# Nanobody substitutions against HXX08_05620

The target is the putative regulatory protein HXX08_05620 from a Chloroflexota bacterium, or possibly one domain of it. Its binding site combines loops, strands and a helical stretch.

Target sequence: MKTSAGNEPQEGEINQPALYRNTPRLPDPEFVSVGFGGQVAMNRVLALLTPDTAPVRRLLHDARDKGLLIDATYGRKTRAVLVLDTGHVLAAALTPDTITGRYQQKQSR

The binder is a 113-residue nanobody, numbered sequentially rather than by an antibody scheme.

Starting sequence: DVQLVESGGGLVQPGGSLRLSCAASESTFSNYPMAWYRQGPGEQRELVAVITVSGFSLYADSVKGRFTISRDNAKNMVYLLMSNLRPEDTAVYYCNRLHSDPWGQGTQVTVSS

Computed backbone of the complex, before any changes:
């Protein structure tokens, strides 16, 4: 397998996925429902994505192949993809907006 | 203990490019997401880019479209290609696993206006 060390790849496109968090410290754990009784510790979430682009769908495929997929959809359509700082990828049947809304409400207490 | 050695920093003019390298000593390097952080003078260290175990990359908004993170698991190396550099990119750059201590010495990037 070749690395890209010798040539400058064209990977600097504006459309690269953004970090959900770029804070220097990990906040305290807060668990948020991702549906069907499942919860995720939001302090472990790097990105909260929709599976509507080819790179995100490839991320899901690769995670499944490597045994890193946490499938929390229970057979329903995947509507959110959470990238975790452990290297795992979580698939959820709730939308990113729904998950974000639940997390933001907990933080306002 | 994991040792992390950052290199490739230097003095560069605005609009210039640098390629940072990170050598990791841990034999299980490929099992972890890896990240670049930076810390400017008097600032808190901030996360700049992350690359997952499978090679998916994520970026802080301030560097999207200009920086590219990559990894070579066979060589236990992580890289940060920085393009179109700005004075506000001036910082000491560190690589590490996420949320891990200890830190390496970092590599200084200075973009002179």
């Amino acid at each position: 397998m070749k690395t890209s060390a010798g040539n400058e790849p064209q990977e600097g496109e504006i459309n690269q996925p953004a970090l959900y968090r770029n804070t220097p410290r990990l906040p305290d754990p807060e668990f948020v429902s991702v549906g069907f009784g499942g919860q995720v510790a939001m302090n472990r979430v790097l990105a909260l994505l929709t599976p509507d682009t080819a790179p995100v769908r490839r991320l899901l495929h690769d995670a499944r192949d490597k045994g890193l997929l946490i499938d929390a959809t229970y057979g329903r359509k995947t509507r959110a993809v959470l990238v975790l700082d452990t290297g795992h990828v979580l698939a959820a049947a709730l939308t990113p907006d729904t998950i974000t809304g639940r997390y933001q409400q907990k933080q306002s207490r | 203990d994991v040792q992390l050695v950052e290199s490739g920093g230097g003095l560069v003019q605005p609009g210039g490019s640098l390629r940072l390298s990170c050598a990791a000593s841990e034999s299980t390097f490929s099992n972890y997401p890896m990240a670049w952080y930076r810390q400017g003078p008097g600032e808190q260290r901030e996360l700049v880019a992350v690359i997952t175990v499978s090679g998916f990359s994520l970026y802080a908004d301030s560097v999207k479209g200009r920086f590219t993170i990559s990894r070579d698991n066979a060589k236990n190396m992580v890289y940060l290609l920085m393009s179109n550099l700005r004075p506000e990119d001036t910082a000491v750059y560190y690589c590490n696993r996420l949320h891990s201590d200890p830190w390496g010495q970092g590599t200084q990037v200075t973009v002179s206006s």

On the target, the site's loops include Q16–L19 and D85–T86, the strands supply L46, A47, L49 and V83, and the helical stretch runs from P55 to K66.

All structures and outcomes here are computed, not measured in a laboratory. Each step changes one nanobody residue in the parent, the best design so far.

## Step 1: S57→K

Problem: S57, in CDR2, grazes target P17. How does a long, positive lysine fare here?

Solution: Predicted binding is weaker. The variant has no reliable pose, so crowding is only a guess at the cause.

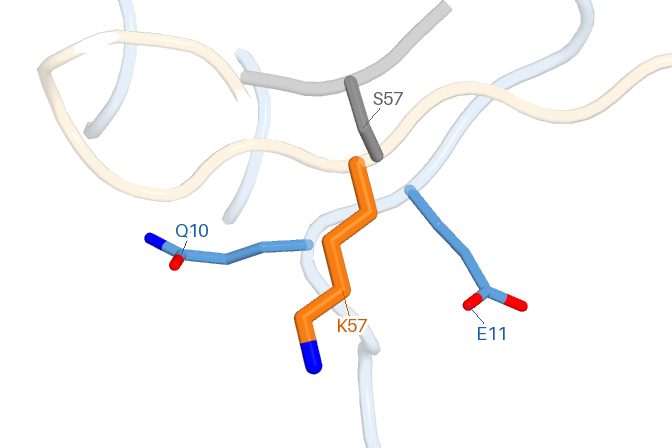
S57→K near target Q10 and E11, with the old side chain gray, the new one orange and target residues blue. The close-ups each come from a single predicted structure, whose polar contacts are dashed; some don't hold up in repeat predictions, and the text doesn't count them.

## Step 2: S54→E

Problem: S54, in CDR2, rests against target K66. What does a negative charge do?

Solution: Predicted affinity decreases sharply, and the complex cannot be modelled with confidence. Repulsion from nearby target D62 may outweigh any attraction to K66.

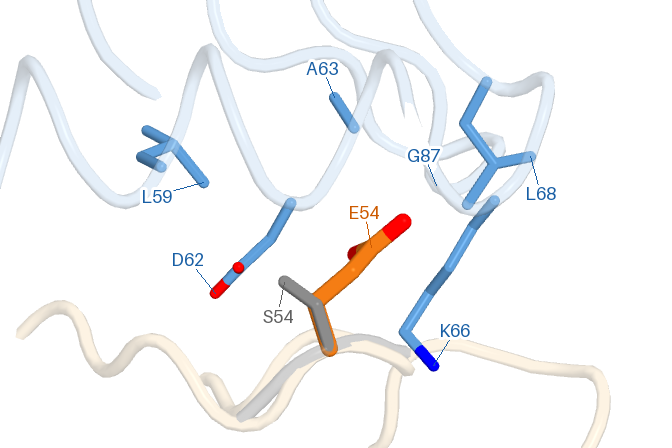
S54→E overlaid on the parent's pose, with target D62 and K66.

## Step 3: F56→L

Problem: F56, in CDR2, packs against target P17, L49, P55 and L59. Can leucine stand in?

Solution: The variant scores far below the parent, with no dependable pose. Leucine is hydrophobic too, but probably cannot fill the space the flat ring occupies.

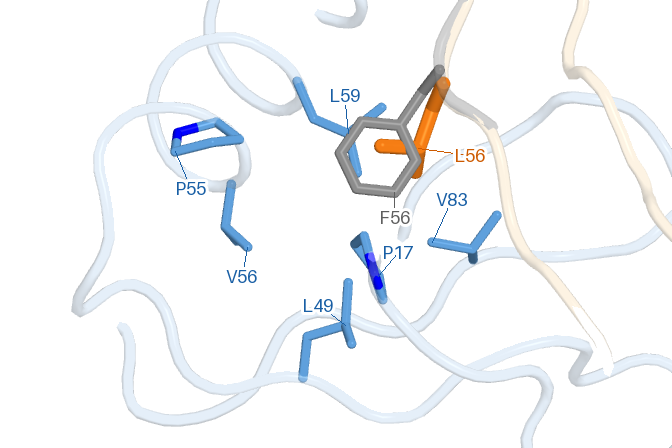
F56→L overlaid on the parent's pose, among target P17, L49, P55 and L59.

## Step 4: F56→Q

Problem: What happens when glutamine faces the same prolines and leucines?

Solution: Predicted binding is much weaker, and the binder's placement is uncertain. A polar amide likely suits this nonpolar pocket poorly.

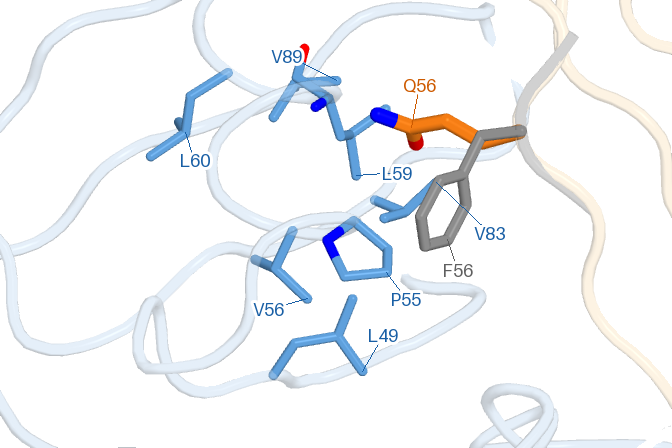
F56→Q overlaid on the parent's pose, near target L49, P55 and L59.

## Step 5: S54→N

Problem: How does neutral asparagine compare with serine against target K66?

Solution: Predicted affinity decreases, though less than with glutamate. No trustworthy pose emerges, but larger polar groups seem unwelcome even without a charge.

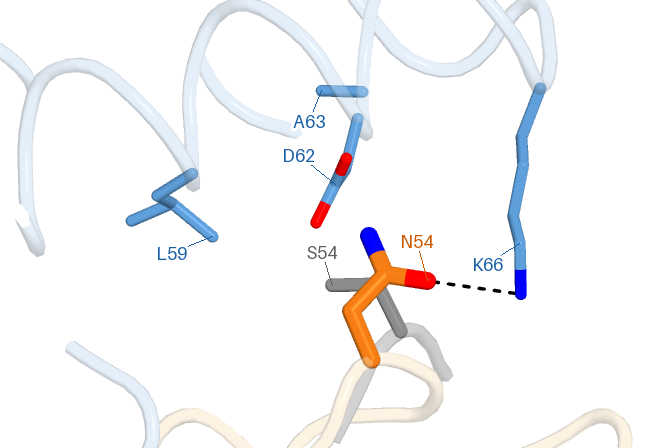
S54→N beside target L59, D62, A63 and K66.

## Step 6: S54→V

Problem: Valine replaces the serine beside target K66 with a branched hydrocarbon. What follows?

Solution: This design scores above the parent and takes its place. V54 packs against target D62 as well as K66. Charged residues have nonpolar stems, and valine probably fits against these better than the polar alternatives do.

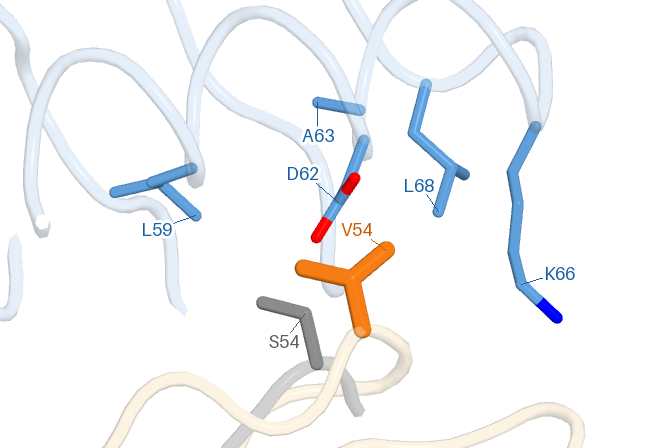
S54→V with target D62, A63 and K66.

## Step 7: D101→H

Problem: In the parent, D101 of CDR3 forms a salt bridge with target R25. What does histidine change?

Solution: Predicted binding is about the same, and the parent stays. H101 has no persistent target contact, suggesting that the bridge contributes little.

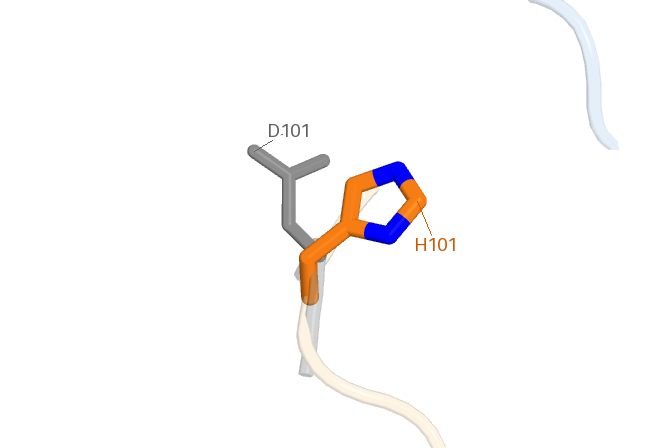
D101→H with the parent overlaid on the variant's pose and no target residue close enough to draw.

## Step 8: F56→I

Problem: F56 now contacts target L49, P55, V56 and L59. How does isoleucine compare?

Solution: It scores far below the parent and yields no convincing pose. Like leucine, it may lack the ring's breadth and reach.

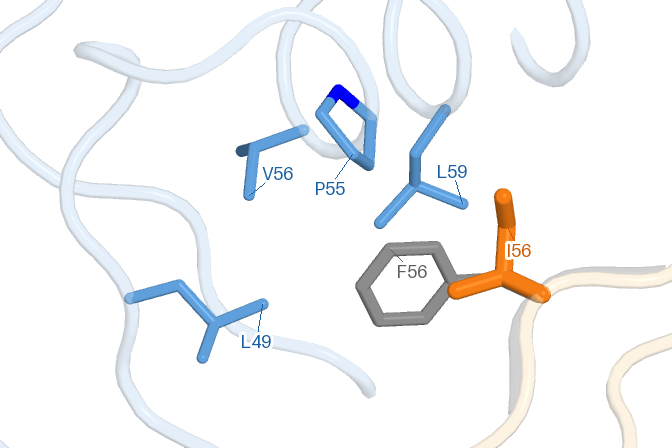
F56→I overlaid on the parent's pose, among target L49, P55, V56 and L59.

## Step 9: S57→G

Problem: S57 has no steady target contact in this parent. What does removing its side chain do?

Solution: Predicted affinity increases, and G57 is carried forward. It only brushes target P17, so contacts do not explain the gain. Glycine's backbone freedom may help its neighbours F56 and L58 settle.

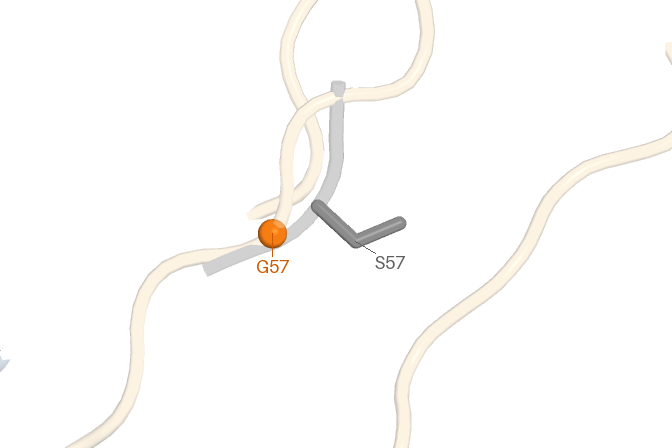
S57→G, with no target residue close enough to draw.

## Step 10: N31→D

Problem: N31, in CDR1, makes no lasting contact with the target. Does its charge matter?

Solution: Predicted affinity is essentially unchanged, so N31 stays. D31 also forms no stable contact, which probably explains the indifference.

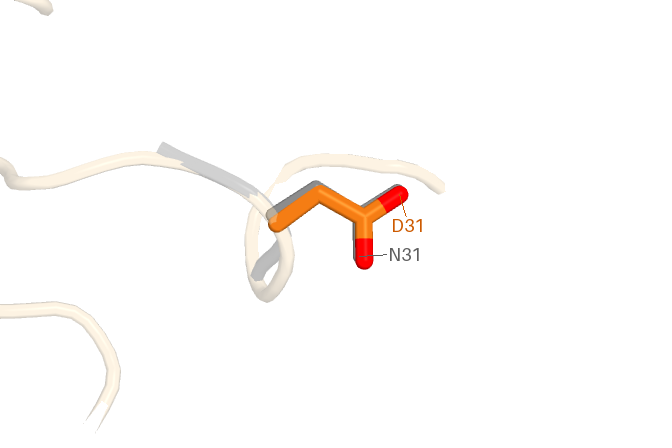
N31→D, with no target residue within drawing range.

## Step 11: F56→W

Problem: F56 packs against target P17, L49, P55, V56 and L59. What about a larger aromatic ring?

Solution: Predicted binding is much weaker. Tryptophan touches the same residues, so the contacts alone give no explanation. Its bulk may strain the fit.

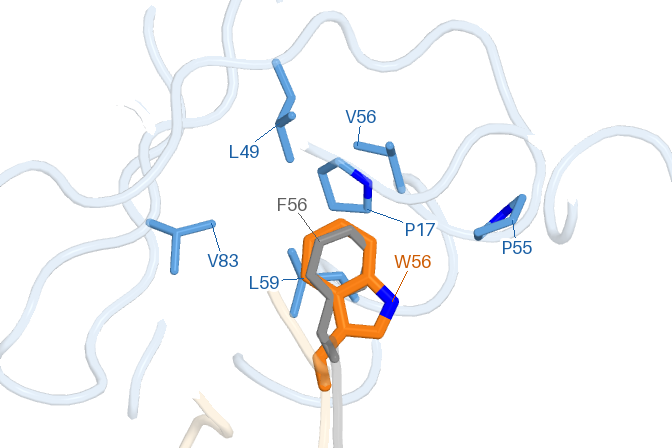
F56→W among target P17, L49, P55, V56 and L59.

## Step 12: T52→K

Problem: T52, in CDR2, lightly touches target L59 and V83. How does lysine do there?

Solution: The variant scores far below the parent and lacks a credible pose. A long, charged side chain plausibly finds neither room nor a partner among these hydrophobic residues.

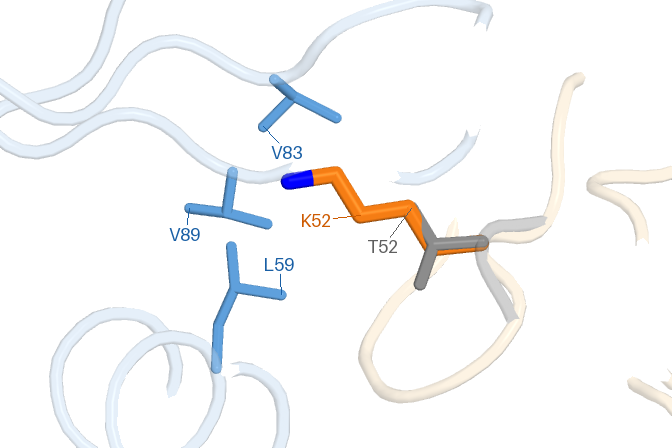
T52→K overlaid on the parent's pose, near target L59, V83 and V89.

## Step 13: L58→R

Problem: L58, in CDR2, packs against target P17, L19, L46, A47 and V83. What is arginine's effect?

Solution: Predicted affinity decreases steeply, leaving the pose unresolved. Burying a charge in this nonpolar patch is likely costly.

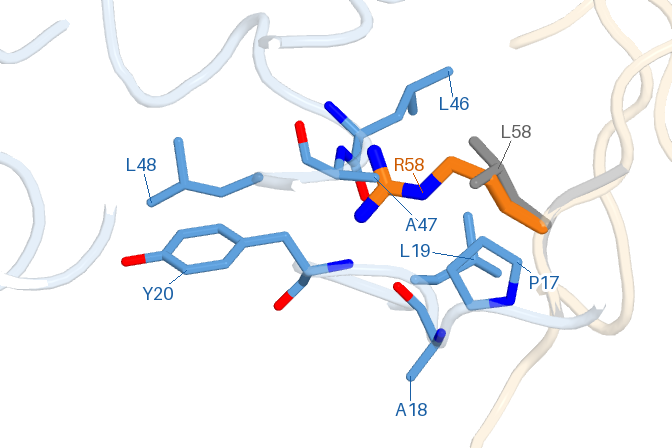
L58→R overlaid on the parent's pose, with target P17, L19, L46 and A47.

## Step 14: Y59→V

Problem: Y59, in CDR2, lies against target Q16, and its backbone hydrogen-bonds to the backbones of target P17 and L19. What does valine bring?

Solution: Predicted binding is stronger, making this the new parent. V59 keeps those contacts while the pose shifts: binder V50 gains packing with target L46, and the backbone of binder I69 hydrogen-bonds to target Q16. A smaller side chain that favors extended backbone may let the surfaces sit more snugly.

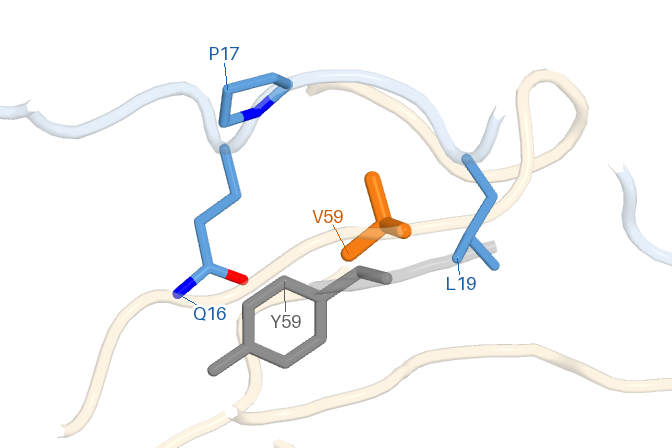
Y59→V beside target Q16, P17 and L19.

## Step 15: G57→K

Problem: G57 skims target Q16 and P17. How does lysine fare in this parent?

Solution: It scores far below glycine. K57 packs against target Q16, but binder V50 loses target L46 and binder I69 loses its hydrogen bond to Q16. As in step 1, lysine may disturb how CDR2 sits.

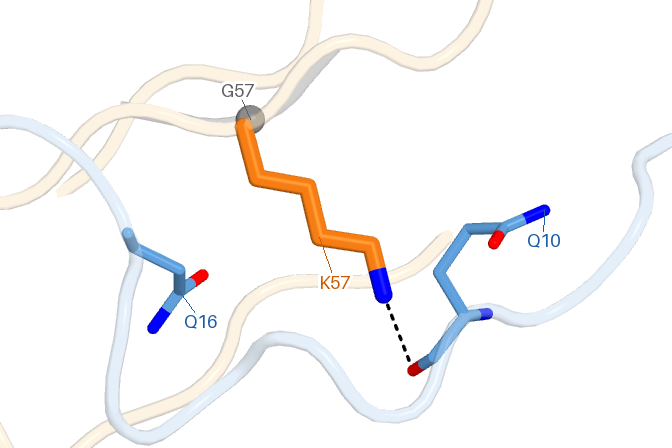
G57→K near target Q10 and Q16.

## Step 16: F56→M

Problem: Can flexible methionine take over F56's contacts with target P17, L49, P55, V56 and L59?

Solution: Predicted affinity decreases greatly. M56 retains only target L49 and L59, suggesting that a slender chain cannot span the pocket.

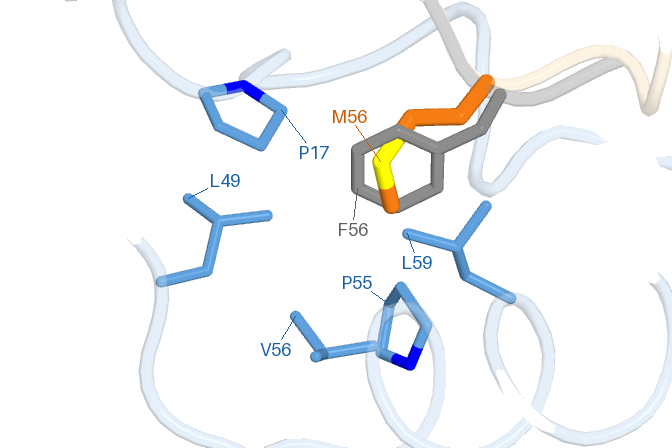
F56→M among target P17, L49, P55, V56 and L59.

## The overall best design

The best design carries S54→V/S57→G/Y59→V. It scores far above the starting nanobody, with a confidently modelled interface.

Final sequence: DVQLVESGGGLVQPGGSLRLSCAASESTFSNYPMAWYRQGPGEQRELVAVITVVGFGLVADSVKGRFTISRDNAKNMVYLLMSNLRPEDTAVYYCNRLHSDPWGQGTQVTVSS

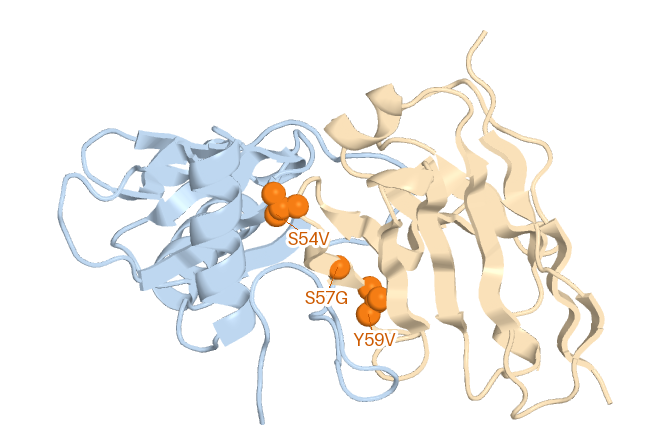
The final complex, with the target pale blue, the binder pale orange and the changed side chains as orange spheres.

## What this target wants

The predictions favor an interface built on a hydrophobic CDR2. Keep phenylalanine at binder position 56, in the pocket around target L49 and L59: aliphatic, polar and larger aromatic replacements all score far below it. Keep leucine at 58, facing target L19, L46 and V83.

Around these anchors, the predictions prefer compact residues: valine at 54 against target D62 and K66, glycine at 57, and valine at 59, whose backbone pairs with target P17 and L19. Binder P33, L47, V50, V53, L98 and H99 add modelled contacts but were not varied.

Avoid lysine at binder positions 52 and 57, arginine at 58, and glutamate or asparagine at 54. Positions 31 and 101 appear tolerant, though each saw only one substitution.